An exposed helix studded with alanine and leucine offers a binder a shallow nonpolar surface, while the aspartates and arginine in the loops at either end call for polar partners. The problem is to cover the first without stranding the second away from water. Here the site belongs to a halobacterial output domain-containing protein, and the binder is a nanobody. All structures and outcomes described here are computed, and none has been measured.

Target sequence: MSSVTAESNDCASISETARVPHGDDGLSPSLAVVEAIADLAGVEPADLSDEGVVLYEHVDPDALNALVSGRSDADVDVSLTVAGYDVRVGPESAVARRSRD

Starting nanobody: EVQLVESGGGLVQAGGSLRLSCAASGFTFSSPVLTWYRQAPGKEREWVAAISSKGFPLYADSVKGRFTISRDNSKNTVYLQMNSLKPEDTAVYYCNVLIPKSSNSYEDYWGQGTQVTVSS

Computed backbone of the complex, before any changes:
């Protein structure tokens, strides 16, 4: 797995996104969302509410988990906006970025 | 036995509206999520909308602002109100339910589908 993480800049780059896998790695989709936002915010997941980020206000975590991780014939891709973060929850990972404009 | 029956499909002109229903029977509706999918000819089945047992809706980006999912637990029925329909919405629409089987697995049940055709 050579250089798969090459970013645009190699010496001063600051990632504007965070990707957290879910599924076989043991994280649920809802936890991956929390972890991805916490990574961008630079805080522990337990402290996200102090940053004004409350996932339950935007999605039912049990339903998100069932929908994304349940057995179905189709991949699901959910887009959420959570307190200034845009999050895309796909079949294998959650990807968060700070909202723009 | 769990049974799902979709209805409400039909032919409609672009910009029009349709309301789909999914009547569920068989036993419990404490299941965590009820879902609409669709499949157009030659394309993979895609997720459209979901609603949790607590009434929280989720939508695919392609339908946000145009479709509304709701449920009536007294009738064991889920609805999909489709407004501002586009030819791209033409598909067979399927109702699906995920019923917990154990802590990490589900049985999924599908309806037979209802055809929606949006003419340009």
């Amino acid at each position: 797995m050579s250089s798969v993480t090459a970013e645009s800049n190699d010496c001063a780059s600051i990632s504007e996104t965070a990707r957290v896998p879910h599924g076989d790695d043991g994280l649920s989709p809802s936890l991956a969302v929390v972890e991805a936002i916490a990574d961008l915010a630079g805080v522990e997941p337990a402290d996200l509410s102090d940053e004004g980020v409350v996932l339950y206000e935007h999605v039912d975590p049990d339903a998100l988990n069932a929908l994304v991780s349940g057995r179905s014939d189709a991949d699901v891709d959910v887009s959420l906006t959570v307190a200034g973060y845009d999050v895309r929850v796909g079949p294998e990972s959650a990807v968060a970025r700070r909202s723009r404009d | 036995e769990v049974q799902l029956v979709e209805s409400g499909g039909g032919l409609v002109q672009a910009g029009g509206s349709l309301r789909l229903s999914c009547a569920a029977s068989g036993f419990t509706f404490s299941s965590p999520v009820l879902t609409w999918y669709r499949q157009a000819p030659g394309k993979e089945r895609e997720w459209v909308a979901a609603i949790s047992s607590k009434g929280f809706p989720l939508y695919a980006d392609s339908v946000k602002g145009r479709f509304t999912i709701s449920r009536d637990n007294s009738k064991n029925t889920v609805y999909l109100q489709m407004n501002s329909l586009k030819p791209e919405d033409t598909a067979v629409y399927y109702c699906n339910v995920l019923i917990p089987k154990s802590s990490n697995s589900y049985e999924d049940y599908w309806g037979q589908g209802t055809q929606v055709t949006v003419s340009s």

Residues are numbered sequentially along each chain, without an antibody numbering scheme. Mutations are always in the binder, and each mutant is built on the best design so far.

We begin with T35->Y/K54->Y. In CDR1, T35 grazes the target's L67, and in CDR2, K54 grazes the target's D60. This variant's affinity probably sinks far below that of the starting design. No reliable binding pose emerges. A bulky ring may not fit against the helix at position 35, though either tyrosine could be responsible.

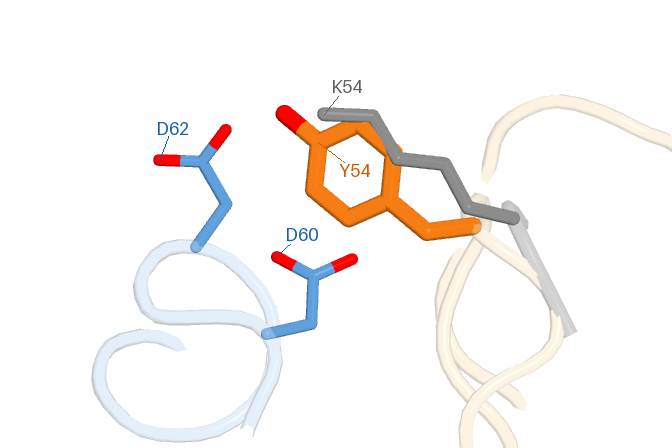
K54->Y laid onto the earlier pose near target D60 and D62, with the old side chain gray, the new one orange and target residues blue. Throughout, dashed lines are the polar contacts of just the one model drawn; the text counts only contacts that most of the models share.

The mutation L58->P replaces a CDR2 leucine that rests on the target's V59. If it is made, binding is likely to be comparable, so the starting design stays. Proline touches target V59 and A63, and binder S52 and F56 gain backbone hydrogen bonds with D60, but binder Y106 loses contact with A66. The gains and losses may simply cancel.

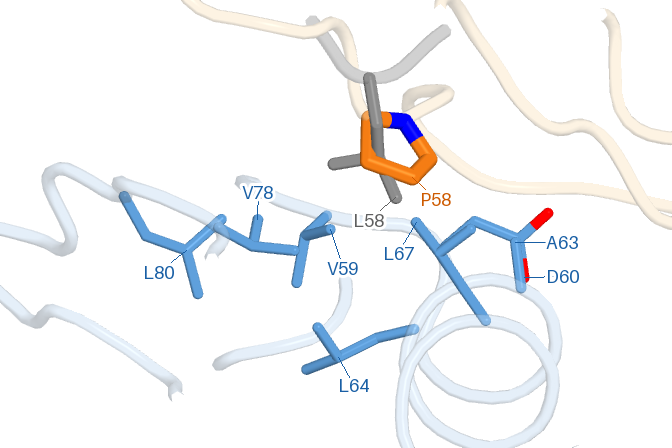
L58->P with target V59, D60, A63, L64, L67, V78 and L80.

In CDR3, L98->I alters a side chain lying against A66 of the target helix. The mutant is predicted to associate more readily than the starting design and becomes the best design so far. Isoleucine keeps A66 and also reaches L67. The two isomers are similarly hydrophobic, so the benefit probably comes from shape: branching closer to the backbone seems to suit this part of the helix.

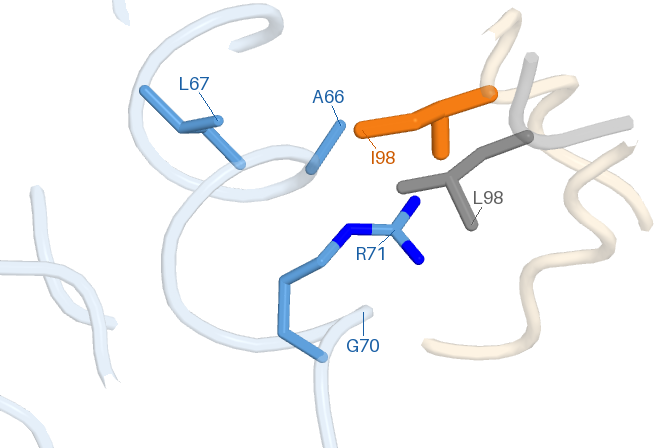
L98->I with target A66, L67, G70 and R71.

With I98 carried forward, N96->T/D108->Y changes CDR3 residues facing the target's R71. N96 only brushes it, whereas D108 lies against it and forms a salt bridge. Once these mutations are made, the binder is expected to grip about as tightly as the best design so far, and they are not kept. T96 has no lasting contact, while Y108 spreads over target G70, R71 and S72. The broader packing may offset the lost charge pair.

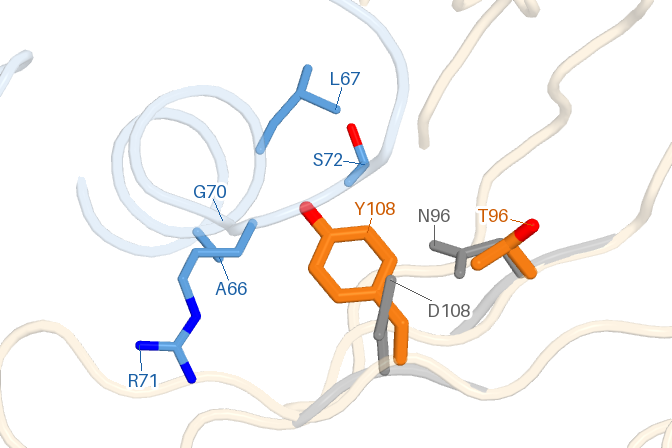
D108->Y and N96->T with target A66, L67, G70, R71 and S72.

L58->R puts a positive charge in place of the leucine that meets target V59. This variant's affinity probably falls far below that of the best design so far. It has no dependable pose. Although the target is rich in acidic residues, this spot is lined largely by valine and leucine, which would offer a buried charge little in return for shedding its water.

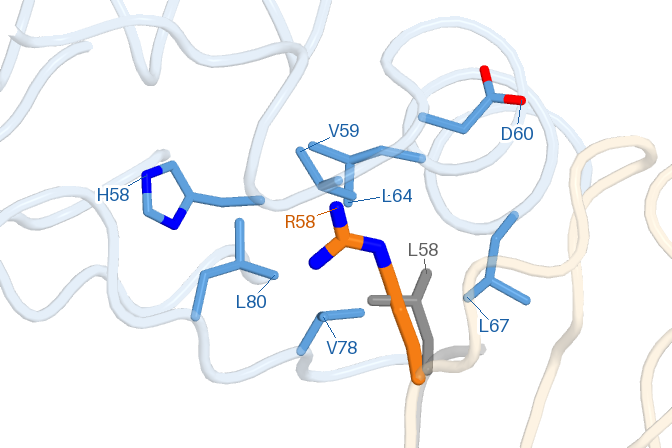
L58->R laid onto the earlier pose, with target H58, V59, D60, L64, L67, V78 and L80.

S52->T adds a methyl group to the CDR2 serine that touches and hydrogen bonds to the target's D60. With this mutation, binding is likely to be much poorer. Threonine contacts D60 and A63 but makes no hydrogen bond, and binder F56 slips off D60. The extra branch probably keeps the hydroxyl from lining up with the carboxylate. Even a conservative substitution can be costly where geometry is tight.

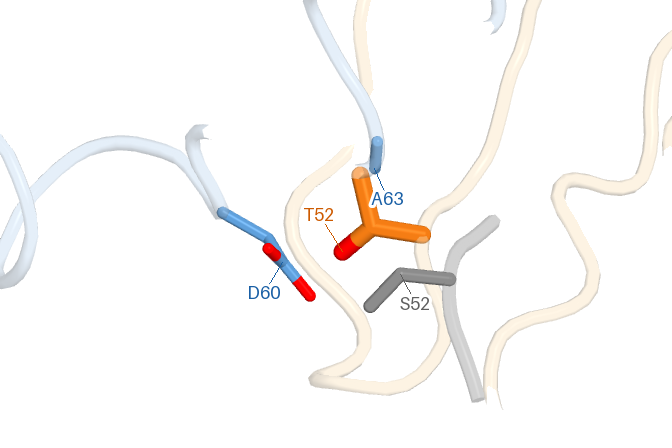
S52->T with target D60 and A63.

K54->D/F56->Y also lies in CDR2, where K54 skims the target's D60 and F56 covers V59 and D60. The mutant is predicted to associate far less readily than the best design so far. No convincing pose is found. An aspartate beside D60 could cause charge repulsion, but the effect of the tyrosine hydroxyl cannot be separated from it.

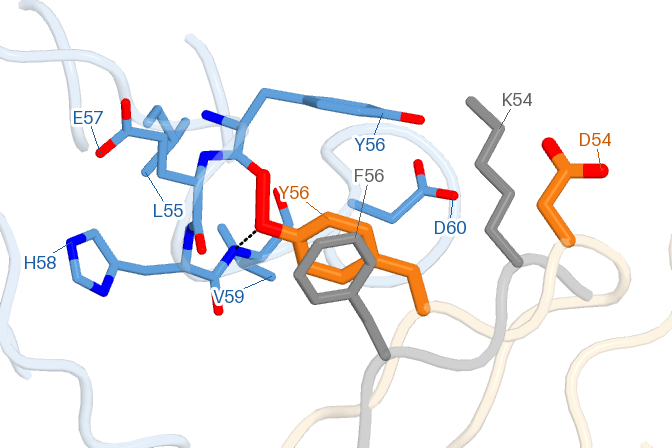
F56->Y and K54->D with target L55, Y56, E57, H58, V59 and D60.

A50->N/L58->F changes the CDR2 residues resting on target L67 and V59, respectively. Once both mutations are made, the binder is expected to hold the target much more loosely. The complex has no trustworthy pose. Asparagine would press a polar amide against a leucine that cannot hydrogen bond with it, a plausible cause, although this pair alone cannot assign the blame.

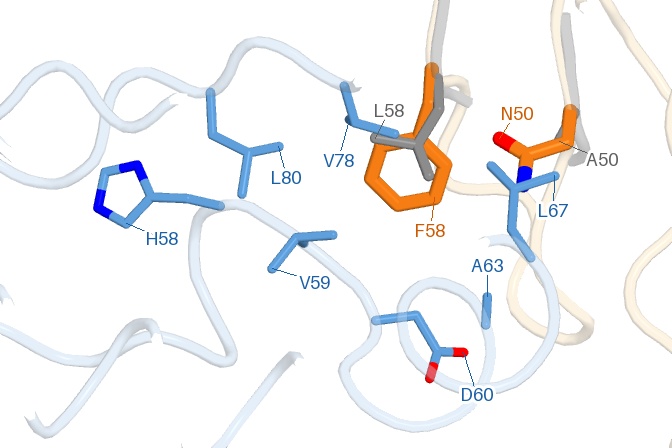
L58->F and A50->N laid onto the earlier pose, with target H58, V59, D60, A63, L67, V78 and L80.

T35->P/S52->L/D108->N involves all three CDRs. T35 lightly touches target L67, S52 hydrogen bonds to D60, and D108 pairs with R71. This variant's affinity probably drops below that of the best design so far. P35 settles on L67, L52 meets V59 and A63, and N108 hydrogen bonds to the R71 backbone. Binder S53 takes up a hydrogen bond to D60, while F56 loses touch with that aspartate. The new contacts apparently do not repay the disturbance to the original ones.

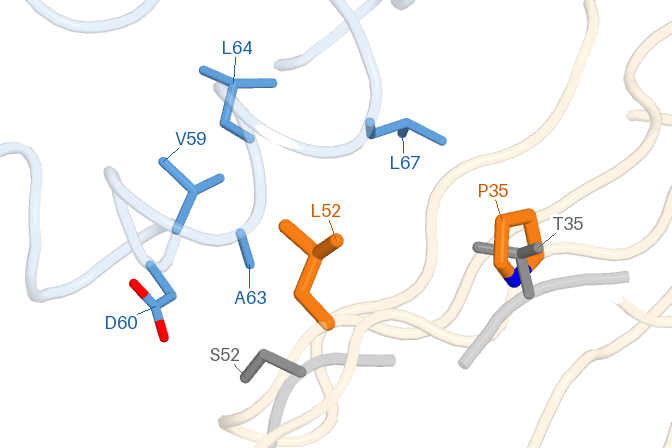
S52->L and T35->P with target V59, D60, A63, L64 and L67.

In A50->W/S52->I/I98->V, the outgoing alanine sits on target L67, the serine bonds to D60, and the isoleucine spans A66 and L67. If these mutations are made, binding is likely to be far poorer. No pose can be assigned with confidence. Tryptophan may overfill the alanine's space, isoleucine has no hydroxyl for D60, and valine has a shorter reach, so any of them could contribute.

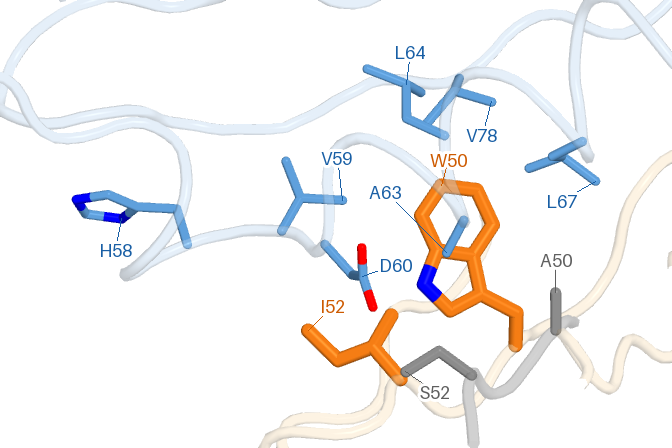
A50->W and S52->I with target H58, V59, D60, A63, L64, L67 and V78.

S52->T/F56->W/Y106->L alters both ends of the site. S52 bonds to target D60, F56 covers V59 and D60, and Y106 in CDR3 lies along A66, S69 and G70. The mutant is predicted to associate much less readily than the best design so far, and its pose is unresolved. Since S52->T is already very damaging alone, we learn little about the other two mutations.

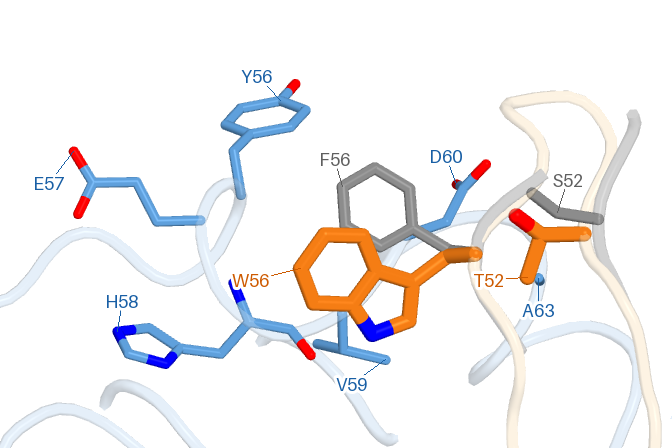
F56->W and S52->T laid onto the earlier pose, with target Y56, E57, H58, V59, D60 and A63.

T35->L/A50->L places leucines around the target's L67, which T35 grazes and A50 rests against. Once they are in place, the binder is expected to grip more loosely than the best design so far. L35 still only grazes L67, and L50 keeps the alanine's contact. Meanwhile, binder F56 loses target D60, and Y106 loses S69 and G70. The added bulk may prop the surfaces apart, despite being chemically compatible with leucine.

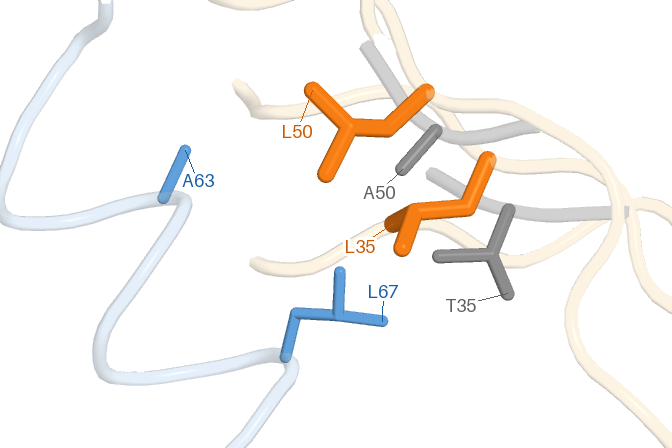
A50->L and T35->L with target A63 and L67.

S52->G/D108->H removes both the serine hydroxyl that bonds to target D60 and the carboxylate that pairs with R71. This variant's affinity probably rises above that of the best design so far, which it replaces. G52 only brushes D60 and A63, but the backbones of binder S53 and K54 now hydrogen bond to D60, and V33 reaches A66. H108 touches target S72 and hydrogen bonds to the G70 backbone. Glycine may let CDR2 settle closer, with its backbone standing in for the hydroxyl, though histidine could equally account for the gain.

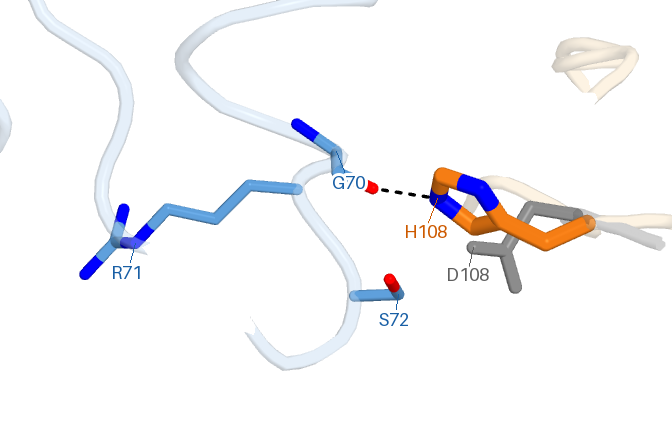
D108->H with target G70, R71 and S72.

On this background of G52, I98 and H108 comes G52->F/Y106->L. The glycine sits lightly by target D60 and A63, and the tyrosine covers A66, S69 and G70. If both are replaced, binding is likely to be much weaker. No credible pose remains. Phenylalanine could crowd the CDR2 backbone away from D60, and leucine lacks the flat face that tyrosine lays on the helix.

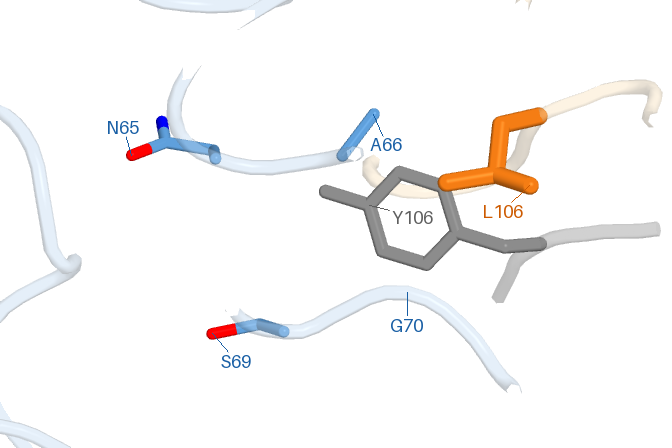
Y106->L with target N65, A66, S69 and G70.

Next is G52->S/K54->R/I98->Y. G52 skims target D60 and A63, K54 touches D60 and bonds to it through its backbone, and I98 here rests on A66. The mutant is predicted to associate far less readily than the best design so far. Yet S52 regains its hydrogen bond, R54 forms a salt bridge with D60, and Y98 contacts A66, L67, G70 and R71. Some contacts disappear, including the binder's S53 backbone bond to D60, but these hardly explain so large a drop. A busier interface need not be a better one.

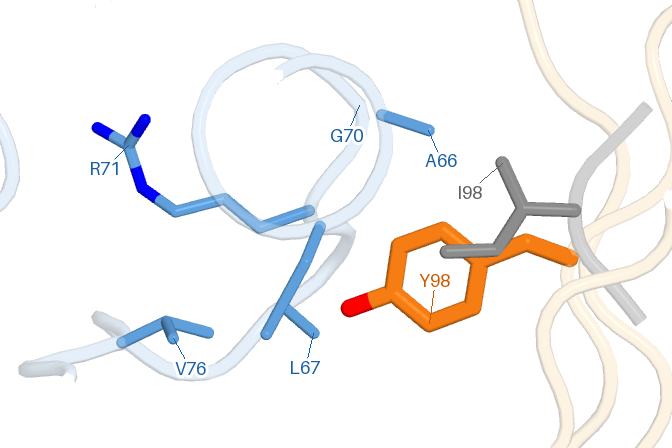
I98->Y with target A66, L67, G70, R71 and V76.

G52->S/L58->F/S105->N starts from the same background. G52 is in light contact with target D60 and A63, L58 now rests on L64 and V78, and S105 in CDR3 has no lasting partner. Once these mutations are made, the binder is expected to grip more tightly than the best design so far, and all are kept. S52 bonds to D60 in place of the S53 and K54 backbones, and N105 stays clear of the target. F58 spreads across V59, A63, L64, L67 and V78. Filling this nonpolar patch is the likeliest benefit, although no mutant isolates it. The result also suggests that asparagine was the liability in A50->N/L58->F.

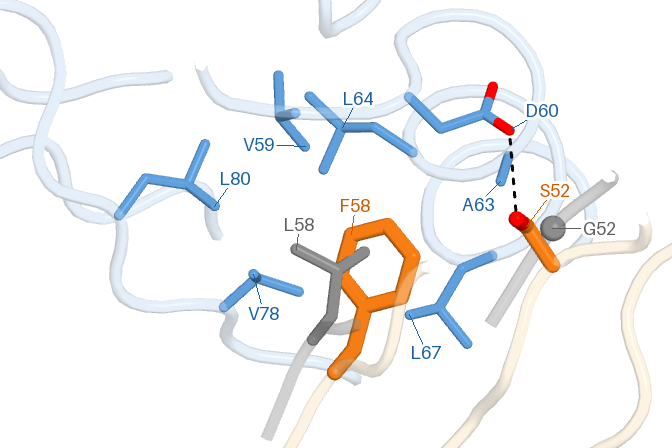
L58->F and G52->S with target V59, D60, A63, L64, L67, V78 and L80.

This is the best design overall, with a confidently modelled interface and predicted binding far better than at the start. Position 52 is serine again, so the net change is L58->F/L98->I/S105->N/D108->H.

Final nanobody: EVQLVESGGGLVQAGGSLRLSCAASGFTFSSPVLTWYRQAPGKEREWVAAISSKGFPFYADSVKGRFTISRDNSKNTVYLQMNSLKPEDTAVYYCNVIIPKSSNNYEHYWGQGTQVTVSS

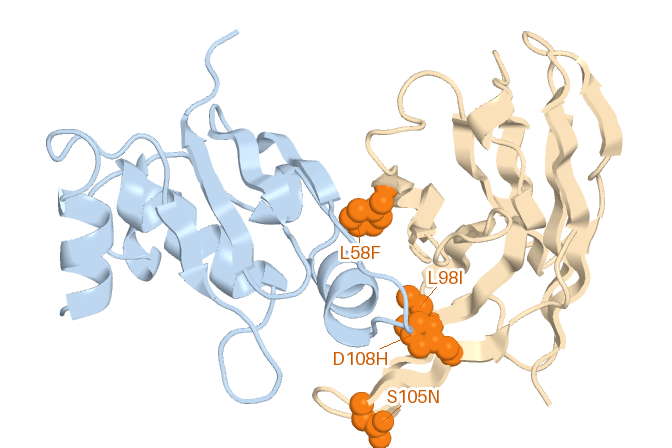
The whole final complex, with the target pale blue, the binder pale orange and side chains that differ from the start as orange spheres.

For this target, the predictions favor close nonpolar packing on the helix and the neighboring V78. In the binder, that means phenylalanine at 58, isoleucine at 98 and a small alanine at 50, with V33, F56 and Y106 retained. The target's D60 seems best served by a small residue at binder position 52, either serine offering its hydroxyl or glycine leaving the bonding to nearby backbone. At 108, a histidine lying along the target's G70 to S72 appears in the top designs, and the salt bridge to R71 seems dispensable. The framework also contributes, though it was never varied: W47 covers target L67, V76 and V78, Y37 meets A74, D61 pairs with R88, and both D61 and K64 hydrogen bond to S79.

The predictions argue most directly against arginine at binder position 58 and threonine at 52. Less certainly, because the mutations came in combination, they disfavor bulk at 35, 50 and 52, a polar amide at 50, tyrosine at 98 and leucine at 106.